The binder covers a largely helical surface of a bacterial DUF892 family protein, where methionine and aliphatic side chains form a hydrophobic patch bordered by loops and charged residues. The structures and binding effects described here are all predicted by computation, and none is an experimental result.

Target sequence: MELQDHLHATLKGMMEAINTGATESLVAQIKKIDEIGEALGTEAPPMLRHYLEKRSYAKALDFLEGRDETAAPNC

The starting binder is a nanobody: QLQLVESGGGLVQAGGSMRLSCAASGSSSLSLDGWHRQAPGKQRELVAAILSGSTDYDDSVKGRFTISRDNTKNTVYLQMNSLKVEDTAVYYCARLVFKGLDIYEYWGQGTQVTVSS

Both chains are numbered sequentially, without an antibody numbering scheme. At the start, the binder's CDR3 lays Leu96, Phe98, Leu101 and Ile103 across the patch, while Asp102 and Glu105 make polar contacts beside it. CDR1 and CDR2 meet the target helix that runs through Thr23 and Val27. Each variant is made from the best design so far, the incumbent, and compared with it.

E105W, in CDR3, is computed to be unfavorable. The binder's Glu105 lies against target Arg55 and forms a salt bridge with it, whereas the tryptophan variant cannot be placed reliably. An indole can stack on arginine, but here that apparently does not replace the charge pair.

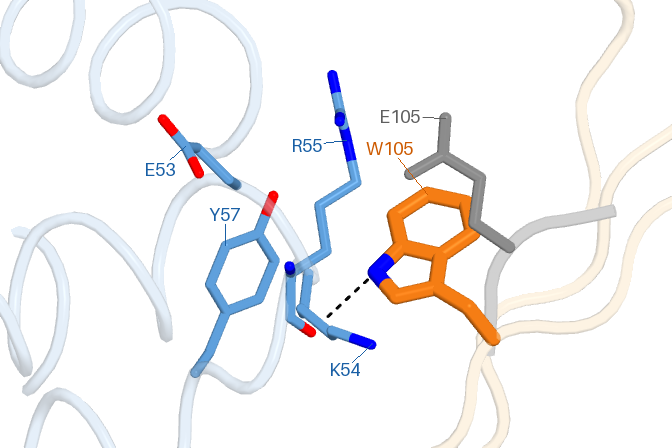
E105W beside target Glu53, Lys54, Arg55 and Tyr57, with the old side chain gray, the new one orange and target residues blue. These views use one predicted model apiece and draw its polar contacts as dashes; a bond that most other predictions lack is treated as absent in the text.

Together, A49K, L51K, S54W and L101M reduce predicted binding. In CDR2, Ala49 and Ser54 only graze target Val27 and Glu24, respectively, while Leu51 rests on Thr23 and Leu26. CDR3's Leu101 sits among target Met14, Met15, Tyr57, Ala58 and Leu61. No dependable complex emerges. Putting lysine against hydrophobic surface is a plausible cost, but the mutations cannot be judged separately.

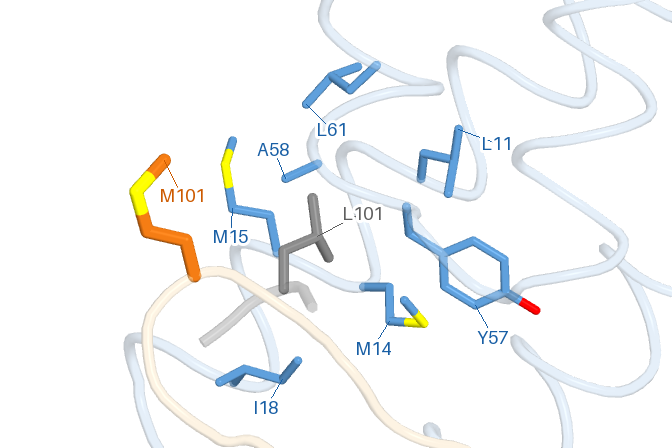
L101M, overlaid on the earlier pose, with target Leu11, Met14, Met15, Ile18, Tyr57, Ala58 and Leu61.

L101I ranks better and becomes the incumbent. Isoleucine touches the same target residues as leucine did: Met14, Met15, Tyr57, Ala58 and Leu61. The contacts therefore do not explain the gain, though branching closer to the backbone may fit this pocket better or steady the loop.

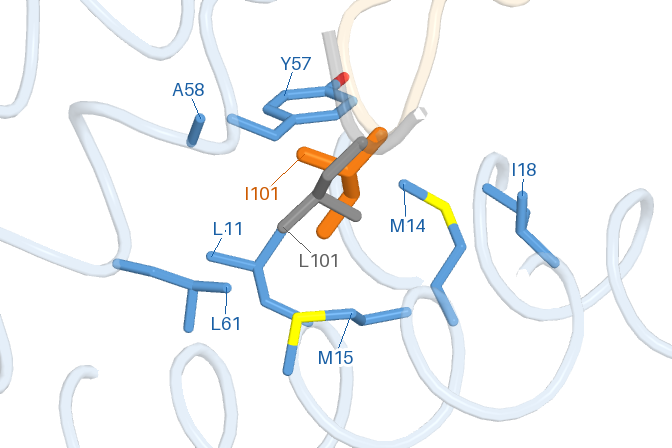
L101I among target Leu11, Met14, Met15, Ile18, Tyr57, Ala58 and Leu61.

Next door, D102E is predicted to diminish binding sharply. The binder's Asp102 nestles against target Ser56 and hydrogen-bonds to the backbone of Tyr57 and Ala58, where a loop enters a helix. Glutamate keeps the charge, yet the binding mode becomes uncertain, suggesting that its extra methylene carries the carboxylate out of position.

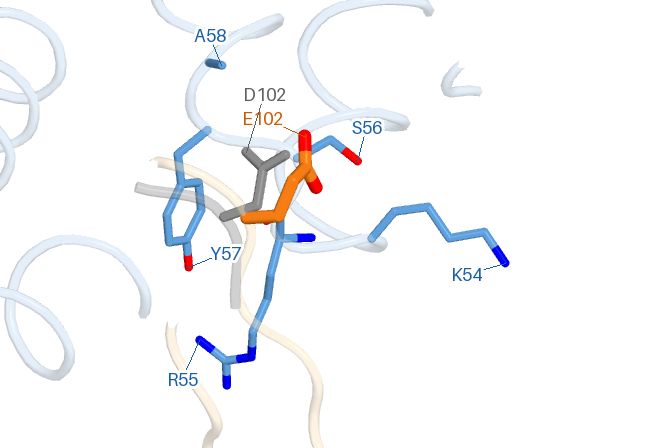
D102E, overlaid on the earlier pose, with target Lys54 through Ala58.

D102T ranks far worse, and the variant has no convincing placement. Threonine can hydrogen-bond, but its short, branched, neutral side chain probably cannot reproduce aspartate's hold on the target backbone. Taken with glutamate, this suggests that both reach and chemistry matter.

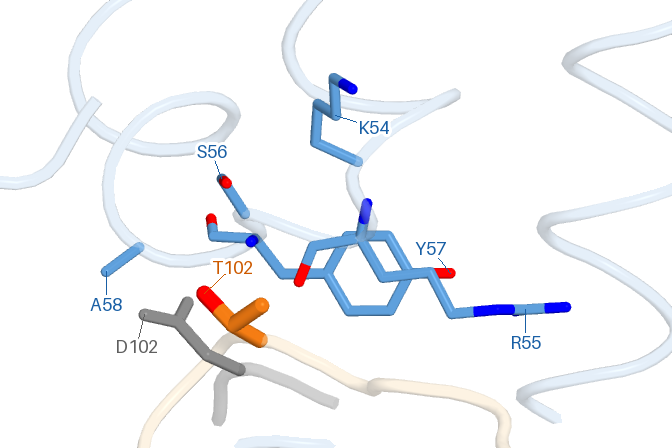
D102T on the earlier pose, beside target Lys54 through Ala58.

The mutation I103Q is expected to hurt. The binder's Ile103 contacts target Ile30, Arg55 and Tyr57, and its main chain hydrogen-bonds to that of Arg55. With glutamine the complex is poorly defined, perhaps because an amide gives up water here without finding a polar partner.

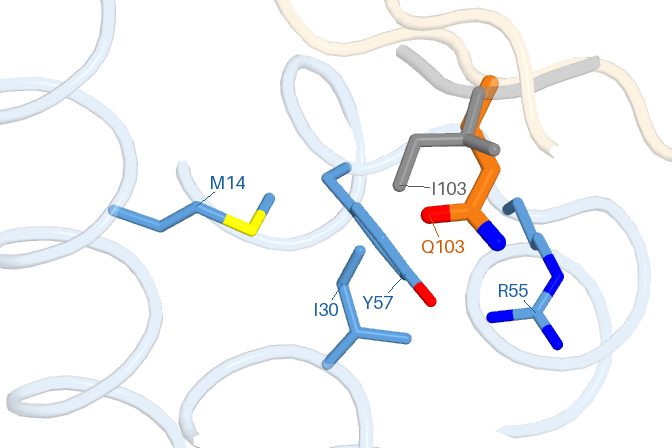
I103Q, overlaid on the earlier pose, with target Met14, Ile30, Arg55 and Tyr57.

With I101T, predicted binding is greatly reduced. Threonine keeps isoleucine's branching but offers less carbon, plus a hydroxyl, to the pocket lined by target Met14, Met15 and Leu61. No trustworthy arrangement results, so branching seems insufficient without hydrophobic bulk.

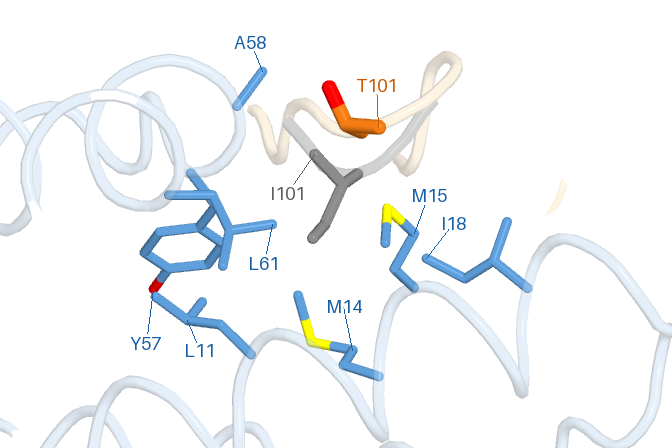
I101T on the earlier pose, among target Leu11, Met14, Met15, Ile18, Tyr57, Ala58 and Leu61.

I103F is computed to be strongly unfavorable. The variant's contacts cannot be assigned, but the ring may be too large for the space isoleucine fills between target Ile30, Arg55 and Tyr57. Alongside the glutamine result, this points to a site selective for shape as well as hydrophobicity.

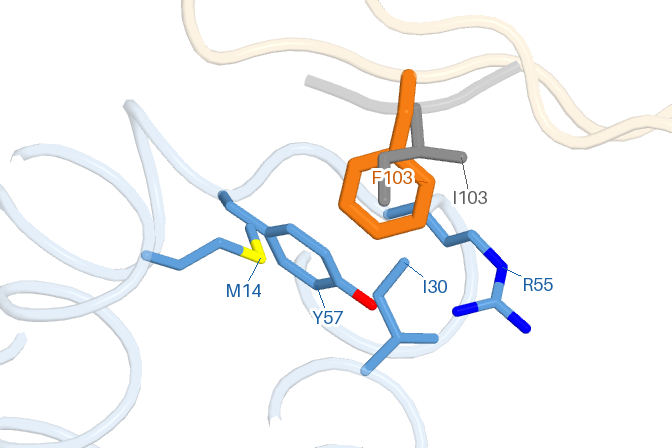
I103F on the earlier pose, beside target Met14, Ile30, Arg55 and Tyr57.

The E105Q variant ranks far worse than the incumbent. Glutamine nearly matches glutamate in shape but cannot form the salt bridge to target Arg55, and the binder's position becomes uncertain. This implicates the negative charge more directly than tryptophan does.

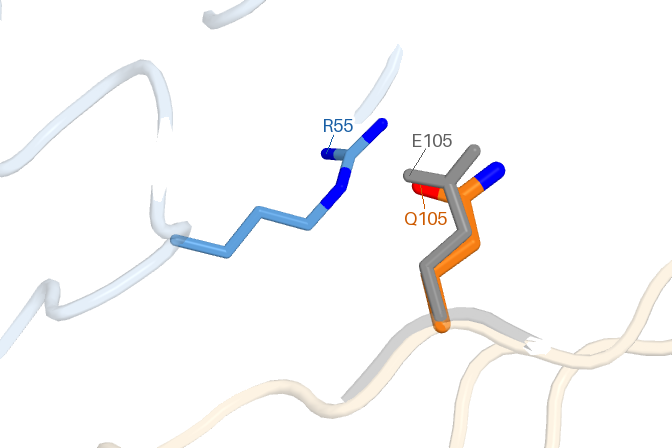
E105Q, overlaid on the earlier pose, with target Arg55.

Y104S is predicted to boost binding and is carried forward with L101I. Neither tyrosine nor serine at this CDR3 position keeps a consistent contact with the target, although both neighbors do. The contacts offer no explanation, and an effect on loop conformation is only a guess.

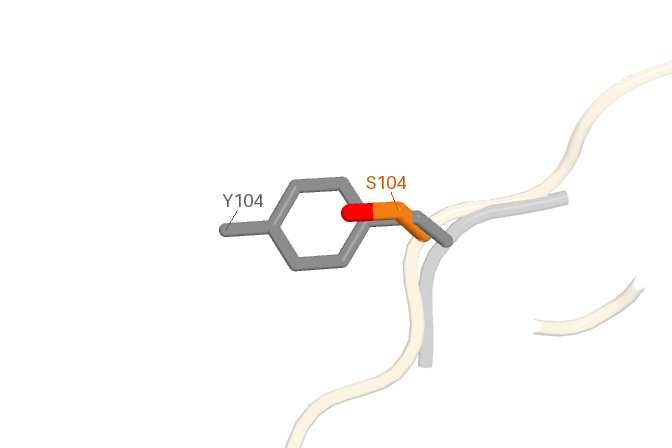
Y104S, with no target residue close enough to be drawn.

The combination of L32I, S54T, D56I and D102I is expected to hurt badly. In the incumbent, binder Leu32 and Asp56 lean on target Val27, Asp56 pairs with target Lys31, and Ser54 brushes target Glu24. The variant yields no reliable complex. Losing binder Asp102 and its hydrogen bonds to the target backbone could suffice, given the single mutations there, but the other changes may contribute.

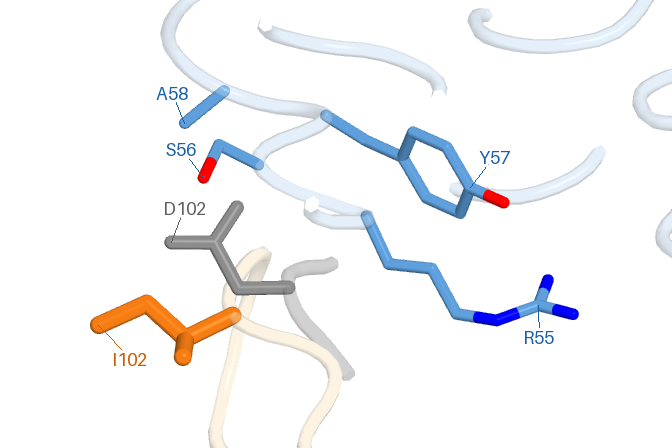
D102I on the earlier pose, beside target Arg55 through Ala58.

G53R leaves predicted binding essentially unchanged, so the incumbent stays. Neither glycine nor arginine at this CDR2 position engages the target persistently, which may be why a large charged side chain is tolerated.

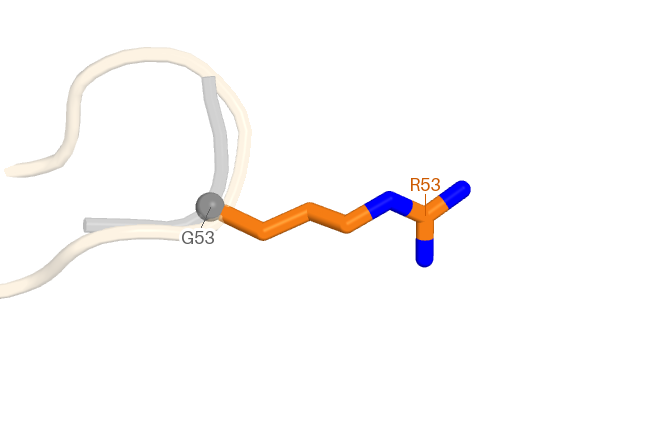
G53R, with the old binder overlaid on the new pose and no target residue near enough to draw.

With L51F, predicted binding is improved, and the mutation is kept. Phenylalanine retains leucine's contacts with target Thr23 and Leu26 and extends to Ile18 and Gly21, probably covering the hydrophobic patch more fully. Binder Phe51 and Ser54 both gain backbone hydrogen bonds to target Thr23. The binder's Asp56 also comes up against target Glu24, bringing two negative charges close together.

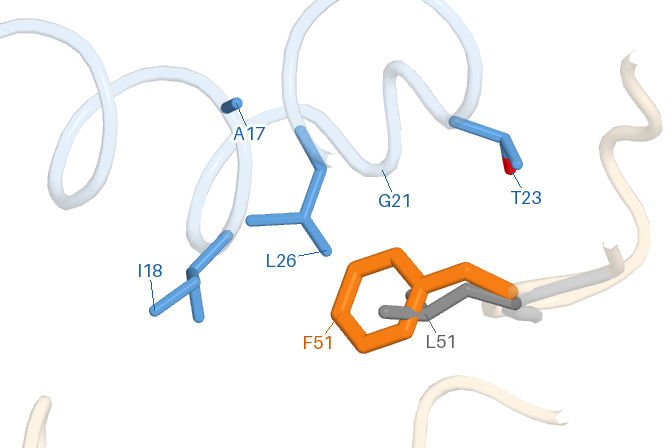
L51F, with the old binder overlaid on the new pose, beside target Ala17, Ile18, Gly21, Thr23 and Leu26.

E105Q, now made in the Phe51 background, is computed to be highly unfavorable. The incumbent still pairs Glu105 with target Arg55, and the neutral amide again leaves the complex ill-defined. The added CDR2 contacts apparently cannot compensate for that salt bridge.

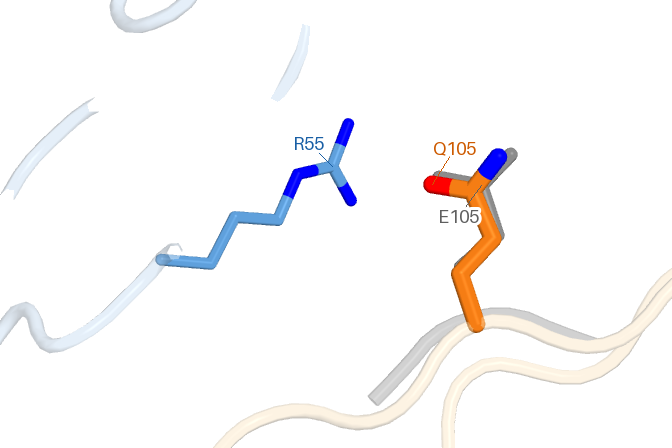
E105Q on the earlier pose, beside target Arg55.

A variant carrying S28A, S52K, G53R and D56T ranks better and takes over as incumbent. Where binder Ser52 only skims target Gly21, Lys52 hydrogen-bonds to the backbone of target Ile18. Thr56 keeps aspartate's contacts with target Thr23 and Glu24 without the like-charge pairing. Binder positions 28 and 53 make no lasting contact before or after. Relief of repulsion is an attractive explanation, but no variant isolates it.

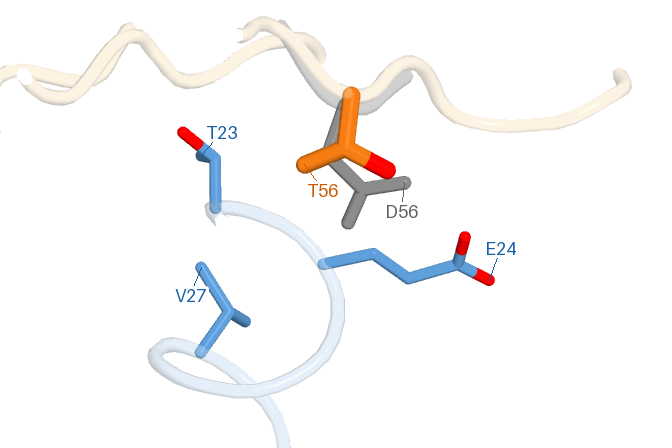
D56T beside target Thr23, Glu24 and Val27.

S54I ranks about level with the incumbent and is not adopted. Isoleucine preserves the backbone hydrogen bond to target Thr23 and adds packing against Gly21 and Thr23. Meanwhile binder Ile101 loses touch with target Leu61, so gain and loss may cancel.

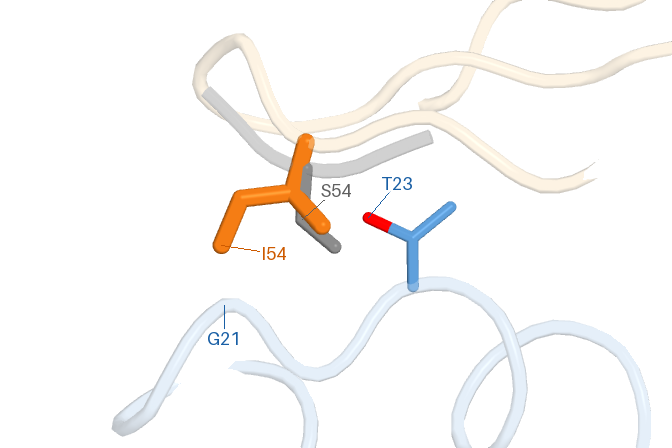
S54I beside target Gly21 and Thr23.

K52V is computed to be roughly neutral, and lysine stays. Valine gives up the hydrogen bond to the backbone of target Ile18 and finds no stable contact of its own, while binder Ile101 also loses its contact with Ile18. Neither interaction seems essential, which argues against crediting Lys52 alone for the earlier gain.

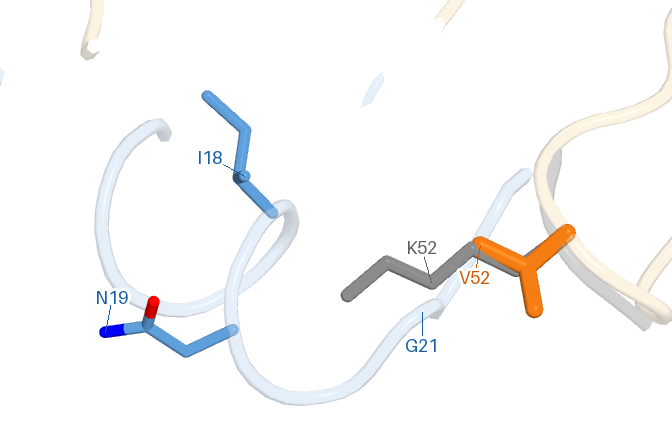
K52V beside target Ile18, Asn19 and Gly21.

The best design overall carries S28A, L51F, S52K, G53R, D56T, L101I and Y104S. It ranks far better than the start, and its interface is predicted with confidence.

Final sequence: QLQLVESGGGLVQAGGSMRLSCAASGSASLSLDGWHRQAPGKQRELVAAIFKRSTTYDDSVKGRFTISRDNTKNTVYLQMNSLKVEDTAVYYCARLVFKGIDISEYWGQGTQVTVSS

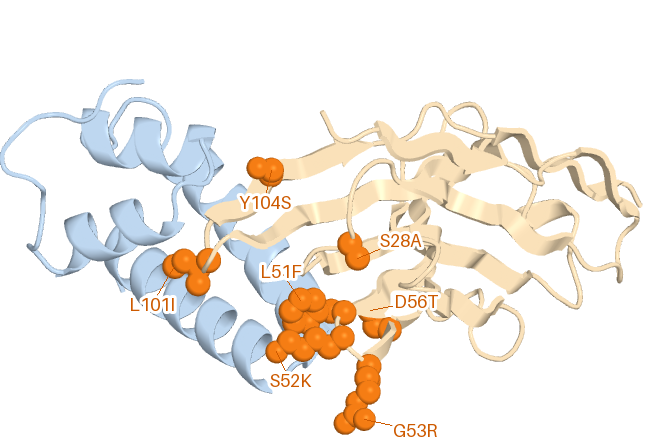
The final complex, with the target pale blue, the binder pale orange and side chains that differ from the start as orange spheres.

Against this target, the predictions favor a closely fitted CDR3 that combines aliphatic and acidic side chains. Isoleucine suits binder position 101, against target Met15, Ile18, Tyr57, Ala58 and Leu61, and position 103, against Ile30, Arg55 and Tyr57. Position 102 favors aspartate for the backbone of target Tyr57 and Ala58, and position 105 favors glutamate for target Arg55. Binder Leu32, Leu46, Leu96 and Phe98 complete the hydrophobic cover, though none is tested alone.

In CDR2, the predictions favor phenylalanine at 51, spanning target Ile18 to Leu26, and, less certainly, a neutral residue at 56 beside target Glu24. Binder positions 52 to 54 tolerate the single changes tried, and serine is preferred to tyrosine at 104. The changes to avoid, by these predictions, are polar side chains at 101 or 103, an aromatic ring at 103, a longer or neutral replacement for Asp102, and loss of the negative charge at 105.